The binder, a nanobody, covers a patch of strands, loops and helix on a FeoA family protein from Membranihabitans. All structures and binding outcomes here come from computer prediction, not experiment.

Target: MAIIDLSQLKTYTPALIHQIHNSFCEVRLLELGFLPGKKIEVIRKSPFGHTFYIKTNSGCFALRKNEASSIQVKCI

Starting nanobody: QVQLVESGGGSVQAGGSLRLSCAASGVDSYVREMGWFRQAPGKQREFVAAIDGKSGRTKYADSVKGRFTITRDNAKNTMYLQMDSLKPEDTAVYYCNAVKVYSRGRASYYWGQGTQVTVSS

Here is the predicted structure of the unmutated complex.
Amino acid sequence: MAIIDLSQLKTYTPALIHQIHNSFCEVRLLELGFLPGKKIEVIRKSPFGHTFYIKTNSGCFALRKNEASSIQVKCI
Amino acid sequence: QVQLVESGGGSVQAGGSLRLSCAASGVDSYVREMGWFRQAPGKQREFVAAIDGKSGRTKYADSVKGRFTITRDNAKNTMYLQMDSLKPEDTAVYYCNAVKVYSRGRASYYWGQGTQVTVSS
């Protein structure tokens, strides 16, 4: 099972959060509930920019590319 | 909260035209993006066209560039997809989509029920 950045995950591919590896985003992402072991999925990418539309058990989120790149995931 | 209703689908022969409408209610300043997606039988839903909610900038899938035009009438809260030079490969259910993004990054995704477009060769 490969560990990759969320920004590299194919759409509609379920994964588990492994860790957050960028201190600039970490506090915000942790406050939003992006914790190790939680399920995450990319629903789609915005055609207009570096925005990732994300689904988790806690809800849906729009992440910037730098935020998505800070989240490492493990494919299920 | 946001409700989207598509209309304007139908059957046409290749080379023909159709105009789809997406009537929207519950649209407010949190709507970041609106667009059209389509799904052919046995295939995944794919991007067709979108309008950025703030700038009004448009984007198109490569397969429809030059043939399809997305527009929006803000006074009527209605989005349109003009489809010209239709091909059999354009046959699909077409869905209207809206995305809200709130100040802390939470999002909500809204889809219409779809309208069928069938293009005969």

Numbering runs sequentially along each chain, not by an antibody scheme. Edits are always in the nanobody, and each design is built from and compared with the best design so far.

Problem. Nanobody E33, in CDR1, forms a salt bridge with target R44, hydrogen-bonds to S46 and Y53, and touches F48. Y109, in CDR3, lies against target I43, Y53 and C60 and hydrogen-bonds to the backbone of I54 and F61. What do E33R and Y109D do together?

Solution. Predicted binding is far weaker, and no reliable complex emerges. Arginine may repel target R44, and aspartate brings charge to a largely nonpolar patch. Either could be responsible.

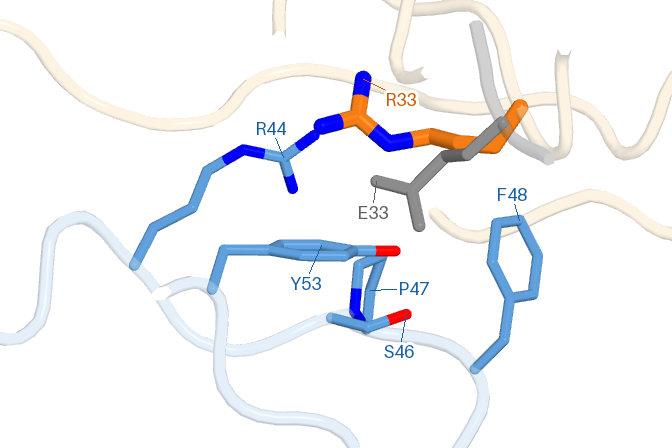
E33R, overlaid on the earlier design's pose, near target R44, S46 and Y53, with the old side chain gray, the new one orange and target residues blue. These views use one predicted model apiece and draw its polar contacts as dashes; the text follows the consensus of the predictions, so the two can differ.

Problem. R106, in CDR3, hydrogen-bonds to the backbone of target S58 and rests on F61. How does R106F fare?

Solution. It is predicted to bind worse. The ring touches target L32 and F61, but the hydrogen bond goes, as does nanobody R57's contact with target F48. The added nonpolar contact apparently cannot compensate.

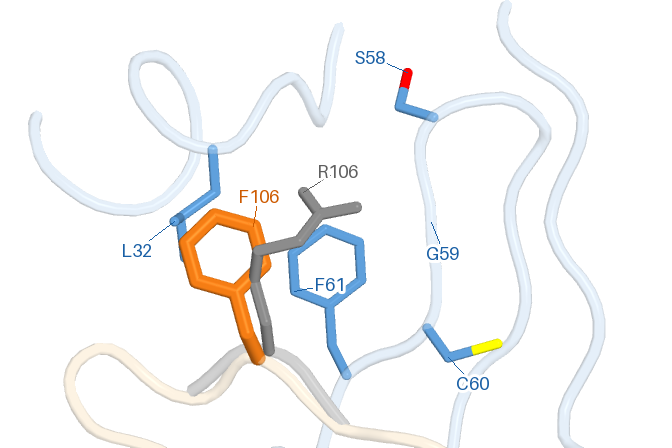
R106F with target L32, S58 and F61.

Problem. I51, in CDR2, only grazes target F48. What follows from I51D?

Solution. The edit is expected to hurt. Contacts are unchanged and do not explain why. This position usually faces a nanobody's core, where a charge could unsettle the loop.

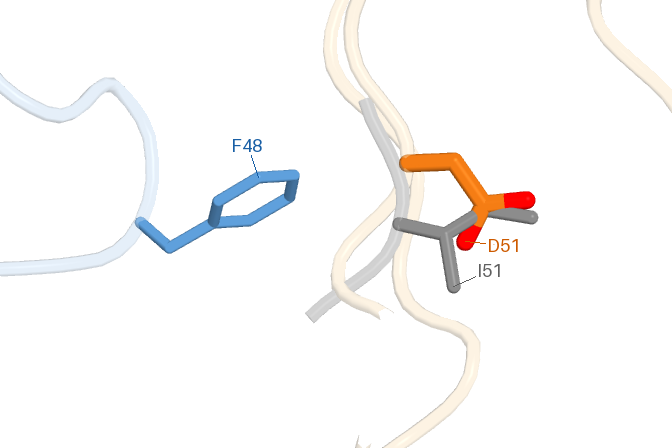
I51D beside target F48.

Problem. What does E33M do to the position that engages target R44, S46, F48 and Y53?

Solution. The design is much less likely to bind, by the model, which cannot place it with confidence. Methionine cannot reproduce glutamate's salt bridge and hydrogen bonds, the probable cause.

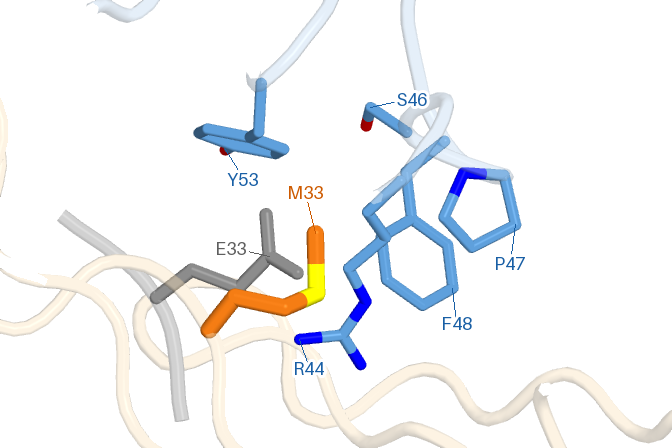
E33M with target R44, S46, F48 and Y53.

Problem. D52, in CDR2, leans on target F48. What is the effect of D52N?

Solution. Predicted binding is about the same. Asparagine keeps the contact, although nanobody R57 slips off that ring. The charge at 52 seems unimportant.

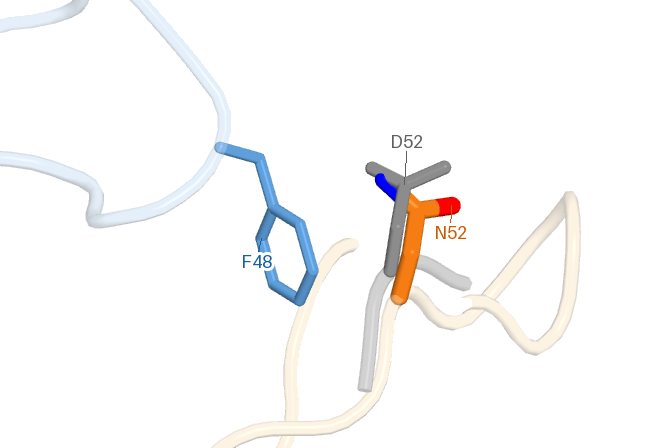
D52N beside target F48.

Problem. A107, in CDR3, touches target C60 and F61 and pairs backbones with C60. Y109 meets target I43, Y53, C60 and the backbone of I54 and F61. How do A107V and Y109M fare together?

Solution. Predicted binding is stronger, and this becomes the best design so far. Valine keeps the backbone pairing and also reaches target Y53 and A62. Methionine retains I43 and Y53 without tyrosine's hydrogen bonds. Better nonpolar fit is plausible, but the credit cannot be divided.

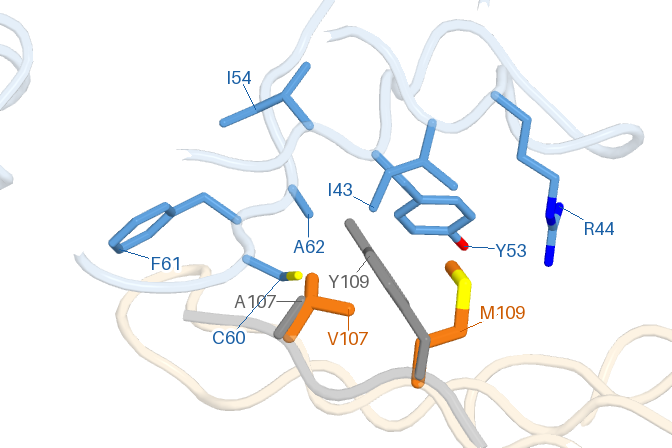
A107V and Y109M with target I43, Y53, C60, F61 and A62.

Problem. In CDR2, D52 rests against target F48, while R57 now just brushes it. What about D52P with R57F?

Solution. The prediction hardly moves, so neither edit is kept. Proline holds the contact and phenylalanine stays marginal, suggesting a tolerant edge of the interface.

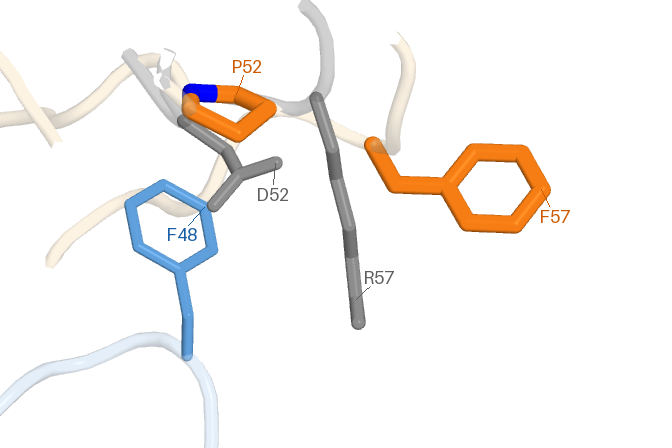
D52P and R57F beside target F48.

Problem. E33 bonds to target R44, S46 and Y53, and both it and D52 touch F48. What do E33I and D52G do?

Solution. They are predicted to destabilize the complex severely, leaving no trustworthy arrangement. Since position 52 has accepted other residues, losing glutamate's bonds is the likelier cause, though glycine could also loosen CDR2.

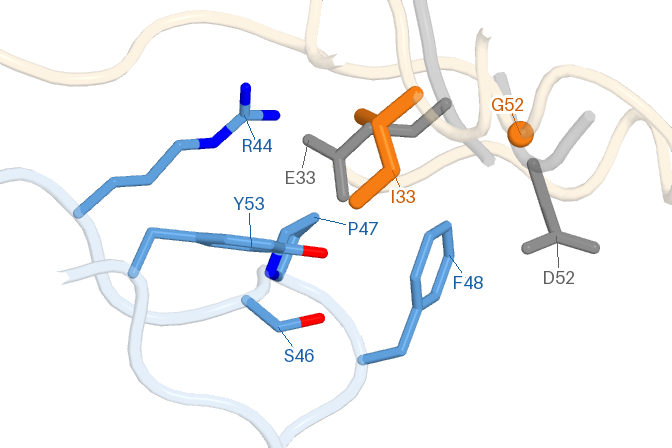
E33I and D52G with target R44, S46, F48 and Y53.

Problem. V99, in CDR3, touches target Y53, and R106 engages S58 and F61. How does V99Y with R106Q compare?

Solution. It is predicted to bind far worse. Tyrosine touches target R44 and Y53, while glutamine keeps F61 but loses the S58 bond. Nanobody N97 also loses its hydrogen bond to target R44, and M109 its contact with Y53, so the tyrosine may be crowding its neighbors.

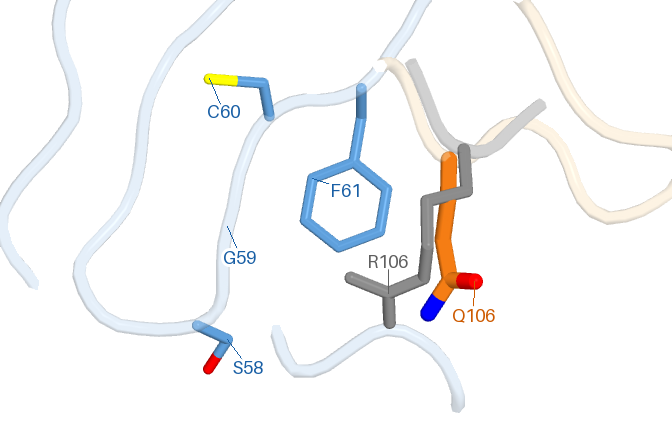
R106Q with target S58 and F61.

Problem. K59, in CDR2, lies against target P47 and F48. G105, in CDR3, pairs backbones with target A62. What follows from K59T and G105L?

Solution. The pair is expected to hurt. Threonine keeps lysine's contacts, and leucine meets target L32 and F61. Nanobody R104 takes over the A62 pairing and trades its backbone bond to target R28 for a salt bridge with E67, while R106 lets go of S58 and F61. Replacing glycine probably reshapes the loop.

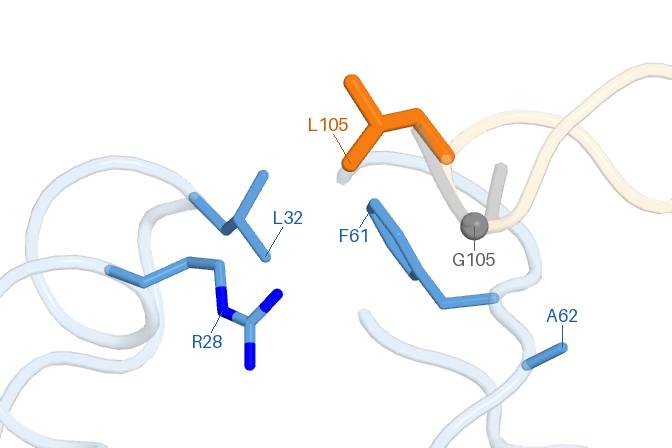
G105L with target R28, L32, F61 and A62.

Problem. M109 sits against target I43 and Y53. What does M109R do?

Solution. Predicted binding is much weaker, with no dependable placement. A positive charge probably suits this nonpolar patch poorly, especially beside target R44.

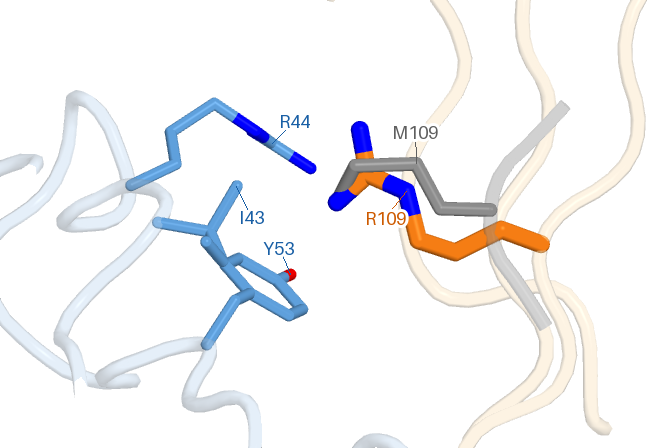
M109R with target I43, R44 and Y53.

Problem. Nanobody T58, in CDR2, only skims target F48. How does T58W fare?

Solution. Predicted binding is essentially unchanged. Tryptophan also scarcely reaches the target, so its bulk presumably points elsewhere.

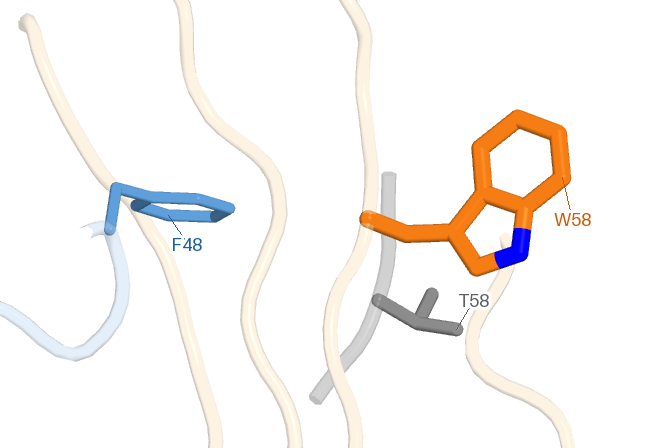
T58W beside target F48.

Problem. E33 bonds to target R44, S46 and Y53, while V107 contacts Y53, C60, F61 and A62. What do E33A and V107M do together?

Solution. The design is less likely to bind, by the model. Methionine keeps valine's contacts and M109 gains target R44, but alanine touches only F48. The missing polar bonds are the likely cost. A complex still forms in the model, perhaps because small alanine is easier to accommodate than the earlier replacements.

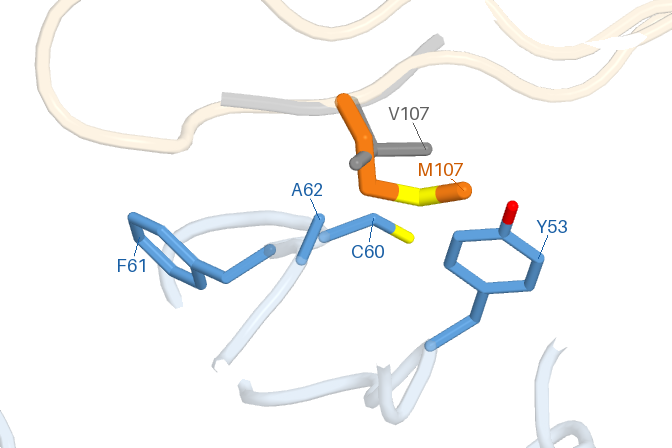
V107M with target Y53, C60, F61 and A62.

Problem. V107 nestles among target Y53, C60, F61 and A62, pairing backbones with C60. What is the effect of V107I?

Solution. It is predicted to stabilize the complex and becomes the best design so far. The partners are the same, so the extra carbon may simply fill the space more snugly.

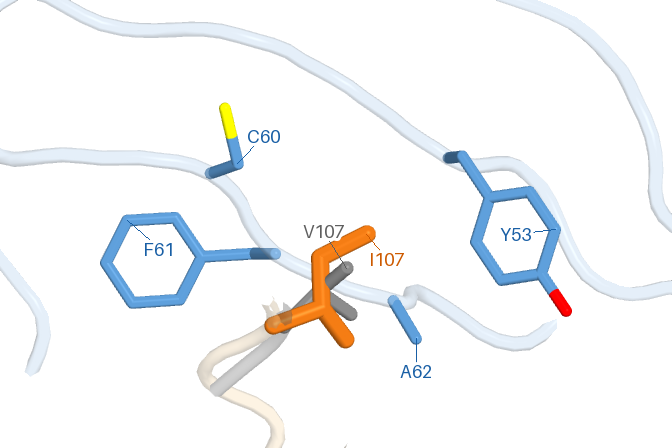
V107I with target Y53, C60, F61 and A62.

Problem. R57 now hydrogen-bonds to the backbone of target F48, and M109 spans I43, R44 and Y53. What about R57M with M109V?

Solution. Predicted binding is weaker. Methionine at 57 touches target F48 without the hydrogen bond, and the shorter valine reaches only I43. Either loss could matter.

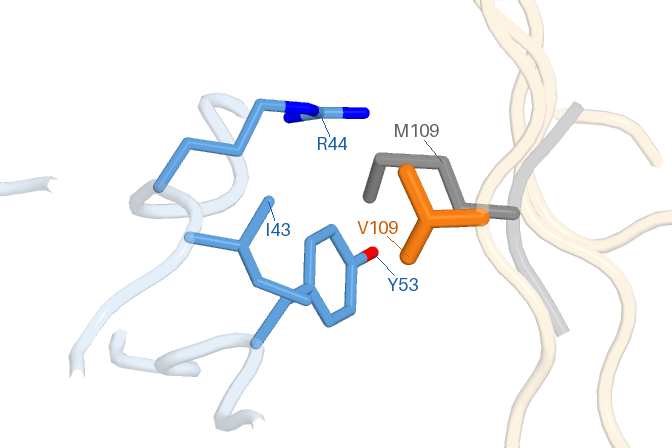
M109V with target I43, R44 and Y53.

Problem. I51 is barely within reach of target F48, and G105 pairs backbones with A62. How do I51T and G105A fare?

Solution. They are expected to hurt greatly. Threonine stays marginal, and alanine touches target F61 but cedes the A62 pairing to nanobody R104, which now sits near the like-charged target R64. Nanobody R106 loses target F61, and I107 loses A62. CDR3 again seems to shift without glycine, though I51T may contribute.

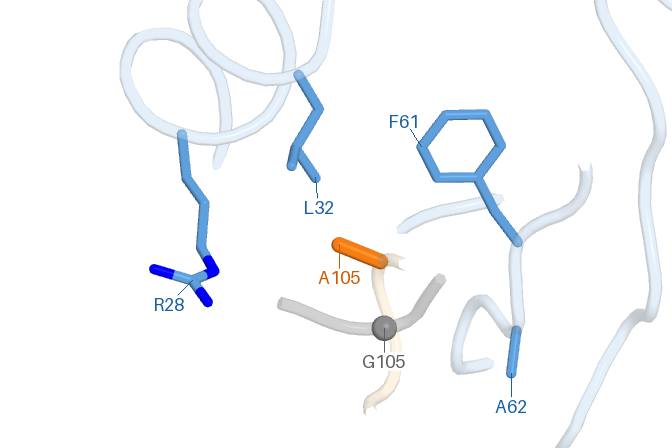
G105A with target R28, L32, F61 and A62.

Problem. R106 engages target S58 and F61, and M109 covers I43, R44 and Y53. What follows from R106G and M109S?

Solution. The design is predicted to bind far worse, and its position on the target is uncertain. Both edits strip long side chains from CDR3, probably leaving too little to grip with.

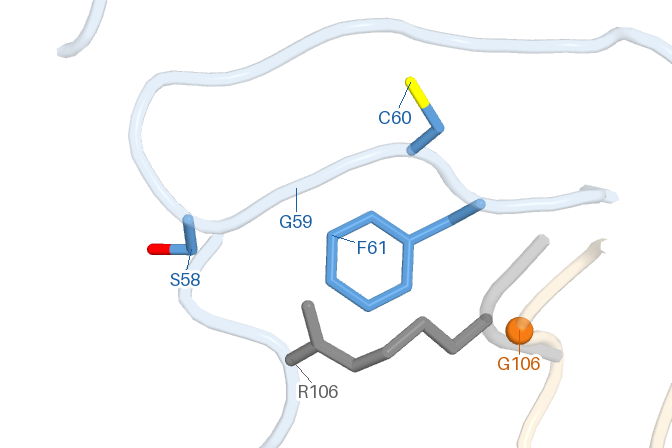
R106G with target S58 and F61.

Problem. I107 fits against target Y53, C60, F61 and A62. What does I107S do?

Solution. It is predicted to destabilize the complex. Serine keeps the C60 backbone pairing and F61 contact and adds a hydrogen bond to the F61 backbone, but gives up packing with target Y53, C60 and A62. Nonpolar bulk appears to be worth more here.

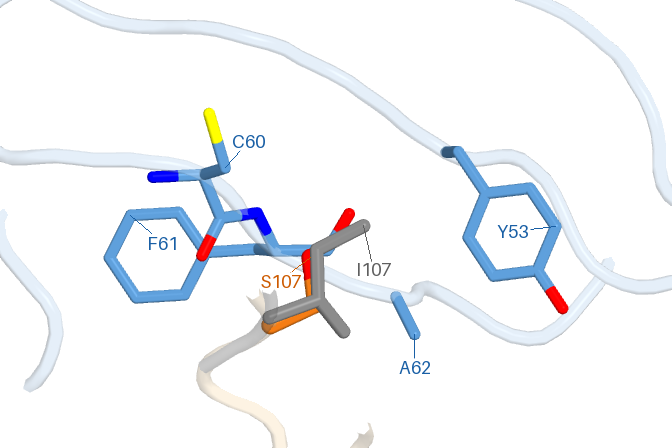
I107S with target Y53, C60, F61 and A62.

The best design overall carries A107I and Y109M. It is predicted to bind far better than the starting nanobody, with moderate confidence in the modelled interface.

Final nanobody: QVQLVESGGGSVQAGGSLRLSCAASGVDSYVREMGWFRQAPGKQREFVAAIDGKSGRTKYADSVKGRFTITRDNAKNTMYLQMDSLKPEDTAVYYCNAVKVYSRGRISMYWGQGTQVTVSS

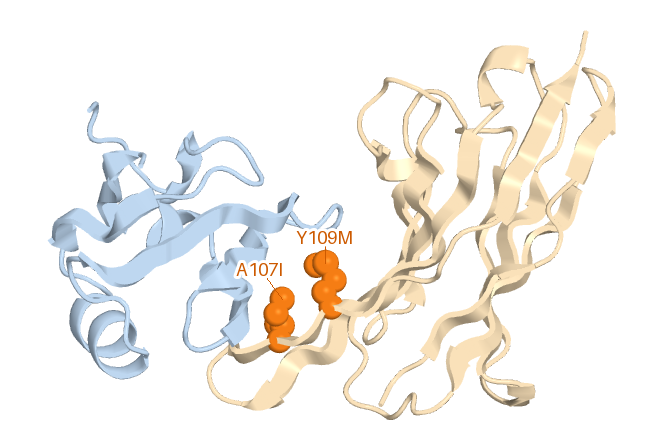
The final complex, with the target pale blue, the nanobody pale orange and the changed side chains as orange spheres.

For this target, the predictions favor glutamate at nanobody position 33, facing target R44, S46 and Y53, and a CDR3 that pairs backbones with target C60 and A62. Along that loop they favor glycine at 105, arginine at 106 to reach target S58, and a branched nonpolar residue at 107, with isoleucine the best tried. Position 109 appears to want a long, uncharged side chain such as methionine over target I43 and Y53.

Nanobody positions 52 and 58, near target F48, tolerate change without predicted gain. The predictions argue against removing the acid at 33, placing charge at 51 or 109, shrinking 107 or 109, and adding bulk at 99 or 105, although several of these warnings rest on paired edits.